# Reading an antibody interface with a DUF2158 protein

The starting design is an antibody Fv, modelled against a DUF2158 domain-containing protein from Bacteroidota.

Target: MQYKAGDKVQLISGGPEMTVKGVLGTDELTKMENFALRNSGGSDGDVYCQWFNGTKLEGGVFKPKMLKKLE

Starting design: VH: EVQLVESGGGLVKPGGSLKLSCAASGFNFEDFSMSWVRQSPEKRLEWVATIEPFDDEPYYPDSVKGRFTISRDNAKNTLYLQMSSLRSDDTAIYYCTRFDHIPGGLDYWGQGTILTVSS VL: DIVVTQSPKFMSTSAGDRVSITCKARQDYFSFLNWYQQKPGQSPKLLIYRTSNRYTGVPDRFTGSGSGTDFTLTISSVQSEDVADYFCQQPNRGRFTFGAGTKLELK

Modelled complex:
Amino acid sequence: MQYKAGDKVQLISGGPEMTVKGVLGTDELTKMENFALRNSGGSDGDVYCQWFNGTKLEGGVFKPKMLKKLE
Amino acid sequence: EVQLVESGGGLVKPGGSLKLSCAASGFNFEDFSMSWVRQSPEKRLEWVATIEPFDDEPYYPDSVKGRFTISRDNAKNTLYLQMSSLRSDDTAIYYCTRFDHIPGGLDYWGQGTILTVSS
Amino acid sequence: DIVVTQSPKFMSTSAGDRVSITCKARQDYFSFLNWYQQKPGQSPKLLIYRTSNRYTGVPDRFTGSGSGTDFTLTISSVQSEDVADYFCQQPNRGRFTFGAGTKLELK
Repeated sequence: MQYKAGDKVQLISGGPEMTVKGVLGTDELTKMENFALRNSGGSDGDVYCQWFNGTKLEGGVFKPKMLKKLE
Repeated sequence: EVQLVESGGGLVKPGGSLKLSCAASGFNFEDFSMSWVRQSPEKRLEWVATIEPFDDEPYYPDSVKGRFTISRDNAKNTLYLQMSSLRSDDTAIYYCTRFDHIPGGLDYWGQGTILTVSS
Repeated sequence: DIVVTQSPKFMSTSAGDRVSITCKARQDYFSFLNWYQQKPGQSPKLLIYRTSNRYTGVPDRFTGSGSGTDFTLTISSVQSEDVADYFCQQPNRGRFTFGAGTKLELK
């Protein structure tokens, strides 16, 4: 797959460096995470990313087309 | 400085058509999702269209699906909304907006252009 | 259809008061909701994003909170420049649903 857990990524539009937690529809995410993300409108192949906003750990799911890999 | 400037509003009879434009500047327009949001005379906000970057995938609510078409011209940094089969309840201020995935909201709005649909 | 229910519709308060505006929205995995401020004669502006994060330039008297289906915007000490309409909004992958709005006035 284009992305995997541990990858460093950024939105093509700009923003903070993020770390991939896992790809929706893979075992990189728990069964509960996969289920909950699908119920929230996620599609398999979408990328669960995490980043820090100050000291706060934030998370979001992004379509692969929106991301670029760093290094 | 991000700027969004809408144009093309006016007075249209029911059943008519009109195309709105939004000139964008101050950011890499082609990399962003763009949306149209309208505000009724009662001040209610309603999302009416989104176009995603790269593949131009559009989204619409049921209230306008089949009547409105969002499009973009990246060479001109311009967003469009083609409206047809207009009704009196389409009367509103139409705002051009930019969606930024982080923060995850509509972070820039134009000044709006007014559409009035009346006999 | 996603429904976002915002209350109250109108709020009349005194300068310095603490006020709260609430939204009920669909519970999603990240359970986040945005708030917009629209001052008289202006376009809406992003105020709070992802439930609790202040957008650039937003004073710290504005706080957002919530989880599950219940979300709150709190103004800890209302100032005259806070007279505005406030809207919550739940984004969902390119689709957006707004609350009906709250008009804040000073007595």

Binder residues carry H: or L: for the heavy or light chain, numbered sequentially along each; target residues have no prefix. All structures and binding outcomes here come from computation, not experiment.

CDR-H3 rests on a hydrophobic patch around Leu11 and Trp51, while the acidic CDR-H2 faces Lys63 and Lys65. CDR-L1 lies along the helix bearing Leu37 and Ser40. Each trial is compared with the parent, the best design so far.

## 1. H:Asp31 and L:Asn92

We put glutamate in place of H:Asp31, which packs against Ile12 and Ser13, and tyrosine in place of L:Asn92, which grazes Ser40. How does predicted binding compare with the parent's? It is better, and both replacements carry forward.

The glutamate keeps the same partners, while the tyrosine lies against Ser40 and Gly41. A ring may cover this exposed backbone well, though neither replacement is tested alone.

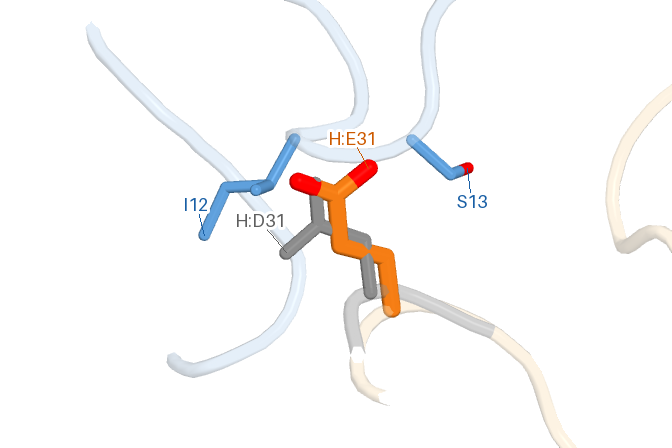
Glutamate in place of H:Asp31 beside Ile12 and Ser13, with the old side chain gray, the new one orange and target residues blue. Dashes in these pictures mark polar contacts in a single prediction; the text goes by what most predictions agree on, which may be fewer bonds.

## 2. H:Tyr59 and H:Ile102

Arginine goes in place of H:Tyr59, at the fringe of Lys63, and leucine in place of H:Ile102, which contacts Leu11, Pro16, Met18, Trp51 and Phe62. Will the target be bound less tightly? Yes, far less tightly, the prediction says.

Leucine reaches the same patch, but arginine brings positive charge near Lys63, which loses its salt bridges to H:Glu52 and H:Asp55. Repulsion is plausible, though leucine's different branching could also matter.

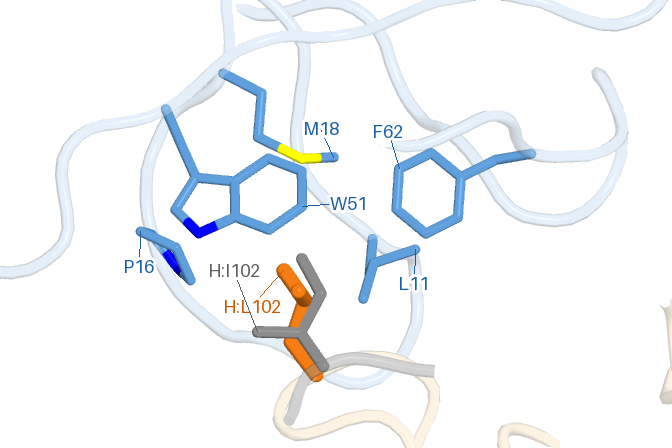
Leucine in place of H:Ile102 among Leu11, Pro16, Met18, Trp51 and Phe62.

## 3. H:Asn28 and L:Phe30

Now we try threonine in place of H:Asn28, which has no lasting target contact, and leucine in place of L:Phe30, which rests on Leu37, Tyr48 and Gly59 through Val61. Tighter or looser predicted binding? Neither, really, so the parent stays.

Threonine also sits clear. Leucine gives up Tyr48 and Gly59 but touches Ser40 and hydrogen-bonds to it through its own backbone, perhaps an even trade.

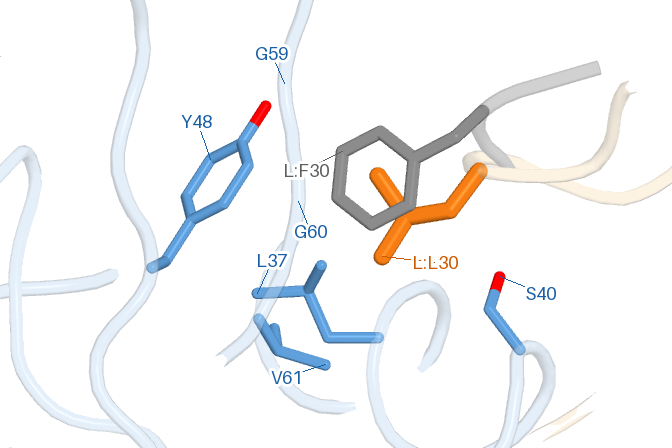
Leucine in place of L:Phe30, with Leu37, Ser40, Tyr48 and Gly59 through Val61.

## 4. H:Phe54 and H:His101

Take isoleucine in place of H:Phe54, which covers Ile12, Lys65 and Met66, and tyrosine in place of H:His101, which touches Phe62 and Met66. Does this do anything to binding? Yes, it is predicted to weaken it greatly.

Tyrosine adds Leu11, but isoleucine retains only Ile12, and L:Arg50 loses its salt bridge to Glu58. The lost aromatic cover may be costly, or the larger tyrosine may unsettle the fit.

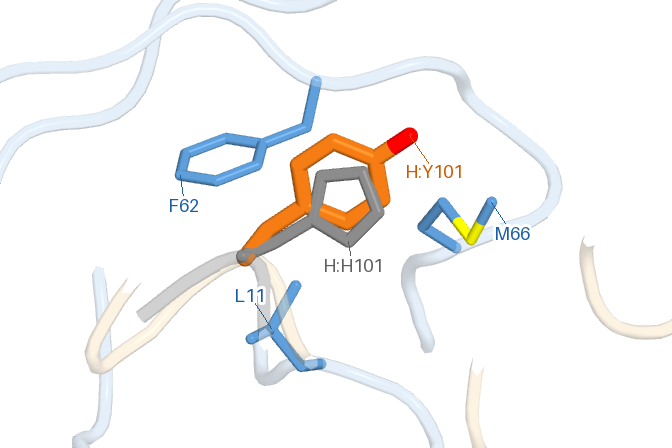
Tyrosine in place of H:His101 near Leu11, Phe62 and Met66.

## 5. H:Pro103 and L:Phe30

Methionine goes in place of H:Pro103, which stands clear of the target, and leucine again in place of L:Phe30, beside Leu37 and Tyr48. Could these give a tighter hold? Yes, the modelled hold is tighter, and both join the parent.

Leucine again bonds to Ser40 through its backbone, this time keeping Tyr48 and Gly59. Methionine makes no steady contact. Comparison with trial 3 suggests that it helps indirectly, perhaps by relaxing CDR-H3, but it is never tried alone.

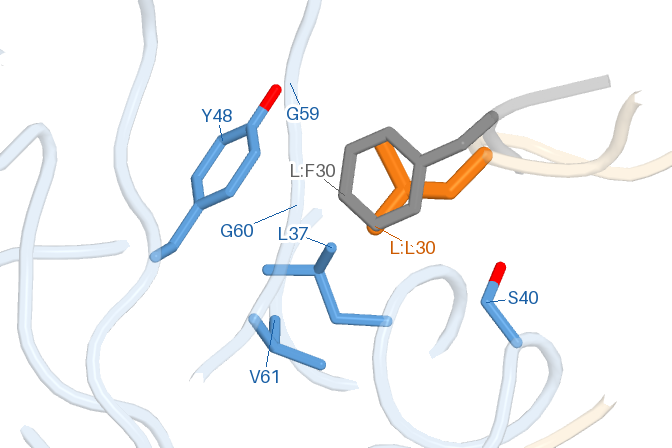
Leucine in place of L:Phe30, with Leu37, Ser40, Tyr48 and Gly59 through Val61.

## 6. H:Asp55

Consider glutamate in place of H:Asp55, which lies against Lys63 and Lys65 and forms a salt bridge with Lys63. How does this compare with the parent? It is predicted to bind worse.

Glutamate holds neither lysine, and neighbouring H:Phe54 leaves Met66. The charge is unchanged, so aspartate's short reach probably matters.

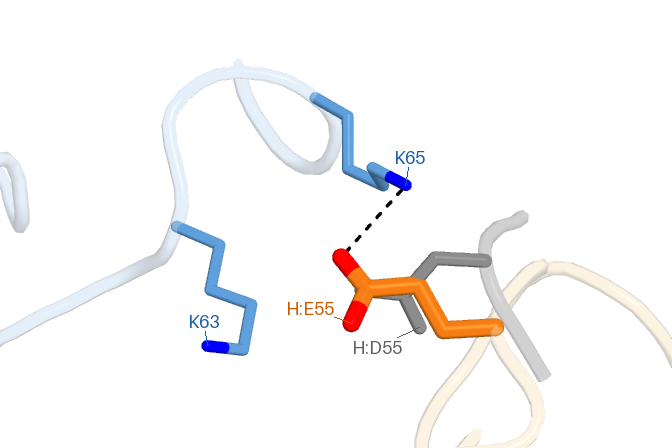
Glutamate in place of H:Asp55, with Lys63 and Lys65.

## 7. H:Pro53 and L:Tyr92

We put phenylalanine in place of H:Pro53, which touches Met66, and arginine in place of L:Tyr92, which covers Ser40 and Gly41 and hydrogen-bonds to the Asn39 backbone. Is a looser grip predicted? Yes, it is looser.

Arginine keeps the hydrogen bond without the packing. Phenylalanine gains Ile12, but H:Glu31 and H:Phe54 lose it, and H:Glu52 loses its bridge to Lys63. The new ring may crowd its neighbours, though this pair cannot settle the cause.

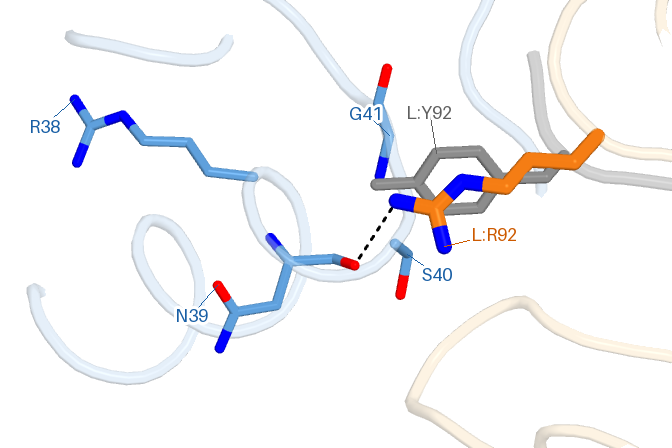
Arginine in place of L:Tyr92 beside Arg38 through Gly41.

## 8. L:Ser52

Next comes alanine in place of L:Ser52, which hydrogen-bonds to Lys56. Should we expect tighter or looser binding? Neither; the prediction hardly moves, and serine stays.

Alanine makes no steady contact. The lost bond probably contributes little, as is common where water can substitute.

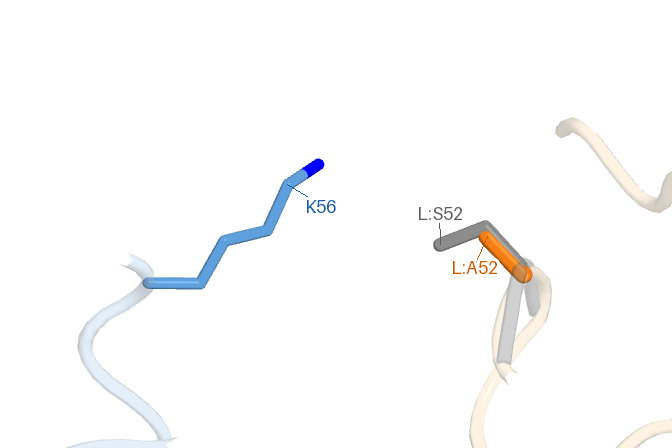
Alanine in place of L:Ser52 near Lys56.

## 9. L:Tyr49

Histidine goes in place of L:Tyr49, a framework residue that just brushes the target's Asn53. Does that affect predicted binding at all? Not really, and the parent stands.

Histidine loses that faint contact and nothing else changes. Another ring seems able to fill the space.

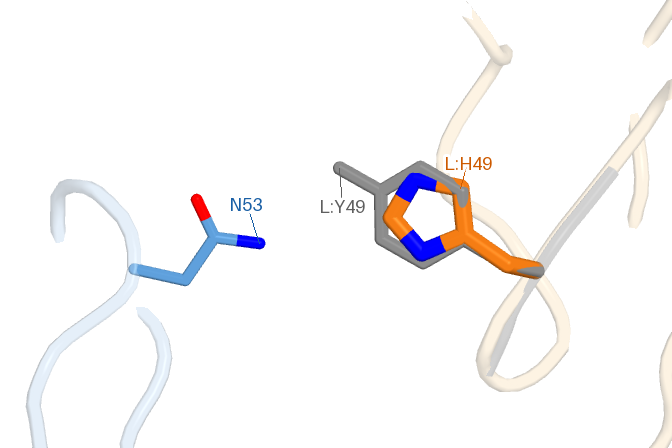
Histidine in place of L:Tyr49 near the target's Asn53.

## 10. H:Ile102

Now take lysine in place of H:Ile102, which presently sits on Leu11, Pro16 and Trp51. Could it tighten the hold? No, the computed hold is far looser.

No reliable bound arrangement emerges, so new contacts cannot be read. Burying a charge against this hydrophobic patch is the likely penalty.

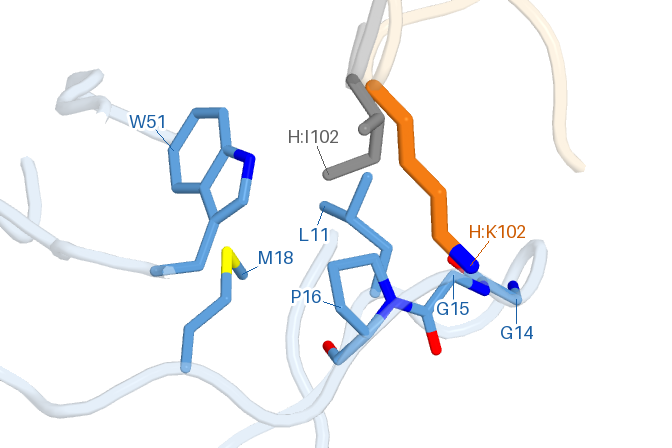
Lysine in place of H:Ile102, laid onto the parent's pose, with Leu11, Gly14, Gly15, Pro16, Met18 and Trp51.

## 11. L:Tyr92

This trial uses only arginine in place of L:Tyr92, the ring lying along Asn39 through Gly41. How does it fare against the parent? Predicted binding is comparable, so tyrosine remains.

Arginine keeps the Asn39 backbone bond and the Ser40 packing, apparently enough to stand in for the ring. That points to phenylalanine in place of H:Pro53 as the likelier liability in trial 7.

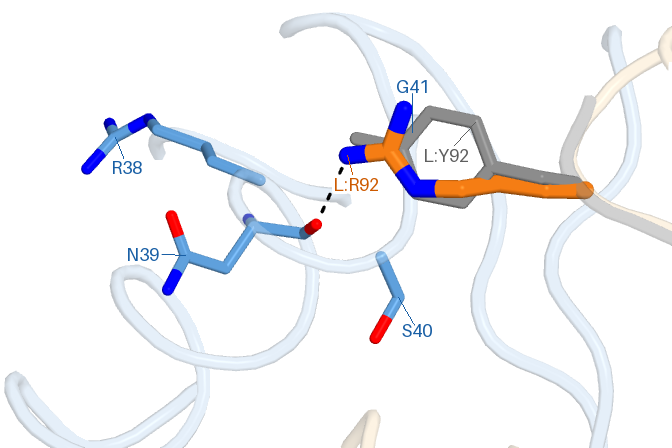
Arginine in place of L:Tyr92 beside Arg38 through Gly41.

## 12. H:Asp55 and L:Asn53

We try tryptophan in place of H:Asp55, the partner of Lys63 and Lys65, and phenylalanine in place of L:Asn53, which hydrogen-bonds to the target's Asn53. Will the target be held less tightly? Yes, according to the prediction.

Phenylalanine trades that bond for packing against Asn53 and Lys56. Tryptophan loses both lysines, and H:Pro53 and H:Phe54 slip off Met66. The echo of trial 6 suggests that this loop needs aspartate, although the phenylalanine may contribute.

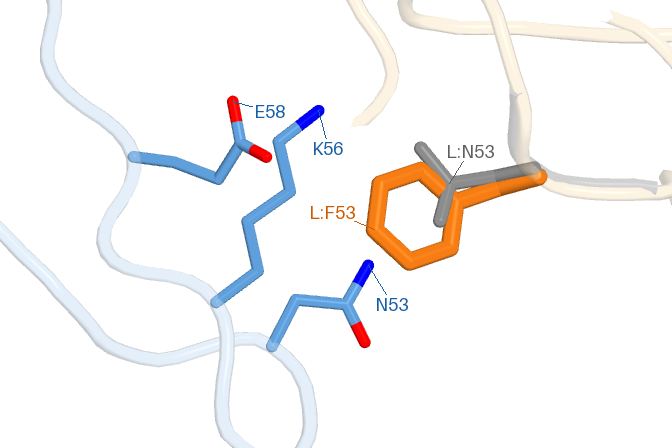
Phenylalanine in place of L:Asn53, with the target's Asn53, Lys56 and Glu58.

## 13. L:Tyr49

Here aspartate goes in place of L:Tyr49, at the edge of the target's Asn53. Tighter or looser? Far looser in the prediction, with no trustworthy pose.

So faint a contact cannot explain this. Since histidine is tolerated, the ring may support nearby loops in a way that a small, charged side chain cannot.

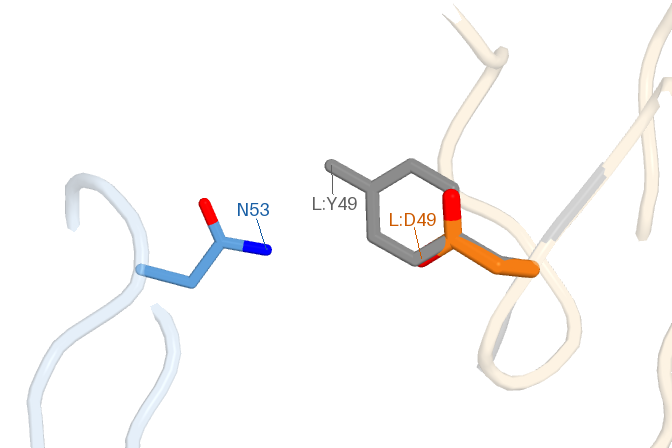
Aspartate in place of L:Tyr49, laid onto the parent's pose, near the target's Asn53.

## 14. L:Tyr29

Consider arginine in place of L:Tyr29, which nestles against Ala36, Leu37 and Tyr48. Does binding change? Yes, it is predicted to weaken sharply.

Arginine finds no stable partner, L:Asp28 stops packing against Ser40, and L:Leu30 leaves Leu37 and Tyr48. The tyrosine probably anchors CDR-L1 on a nonpolar surface that suits charge poorly.

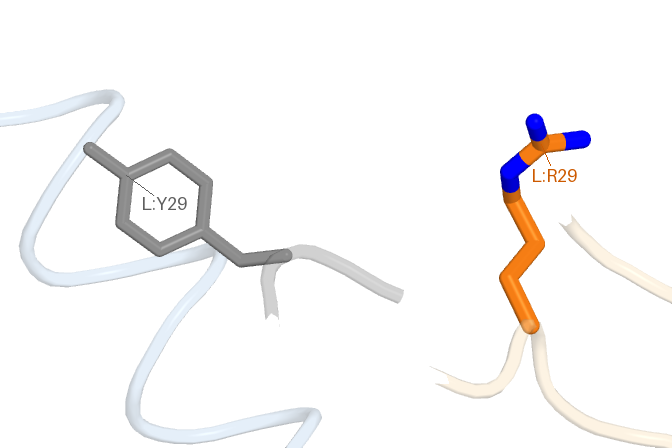
Arginine in place of L:Tyr29, with the old binder laid onto the new pose and no target residue close enough to draw.

## 15. L:Ser31

We put asparagine in place of L:Ser31, which has no steady target contact. Could that give a tighter hold? Yes, the predicted hold is tighter, and asparagine is kept.

It makes no steady contact either, but the L:Gln27 backbone now bonds to Asn39, and L:Tyr92 moves its hydrogen bond to the Arg38 backbone. Meanwhile L:Tyr29 and L:Leu30 leave Tyr48. An indirect reseating of CDR-L1 may explain the gain.

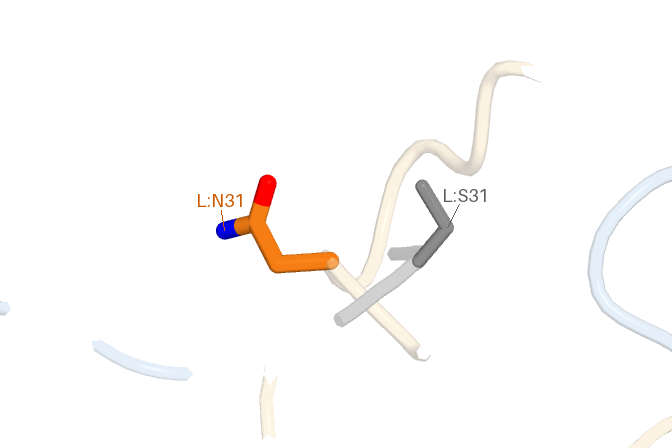
Asparagine in place of L:Ser31, with no target residue close enough to draw.

## What this target wants

The best design carries H:Glu31, H:Met103, L:Leu30, L:Asn31 and L:Tyr92. It is predicted to bind far better than the start, with a confidently modelled interface.

Final design: VH: EVQLVESGGGLVKPGGSLKLSCAASGFNFEEFSMSWVRQSPEKRLEWVATIEPFDDEPYYPDSVKGRFTISRDNAKNTLYLQMSSLRSDDTAIYYCTRFDHIMGGLDYWGQGTILTVSS VL: DIVVTQSPKFMSTSAGDRVSITCKARQDYLNFLNWYQQKPGQSPKLLIYRTSNRYTGVPDRFTGSGSGTDFTLTISSVQSEDVADYFCQQPYRGRFTFGAGTKLELK

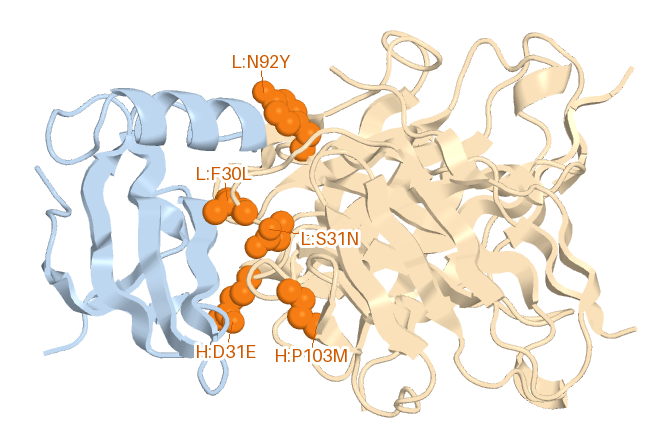
The final complex, with the target pale blue, the binder pale orange and side chains that differ from the start as orange spheres.

The predictions favor hydrophobic anchors: H:Ile102 on Leu11, Pro16 and Trp51, L:Tyr29 on Ala36 and Leu37, and probably H:Phe54 across Ile12, Lys65 and Met66. They favor acids facing Lys63 and Lys65, specifically the short H:Asp55. Along Arg38 through Gly41, they favor packing and backbone hydrogen bonds, with tyrosine or arginine serving at L:92. L:Ser52 is dispensable, while noncontacting positions such as L:31 can matter.

They argue against positive charge at H:102 or L:29, aspartate instead of a ring at L:49, and larger side chains at H:55. Less certainly, because these were only tried in pairs, they discourage arginine at H:59 and a bulky ring at H:53.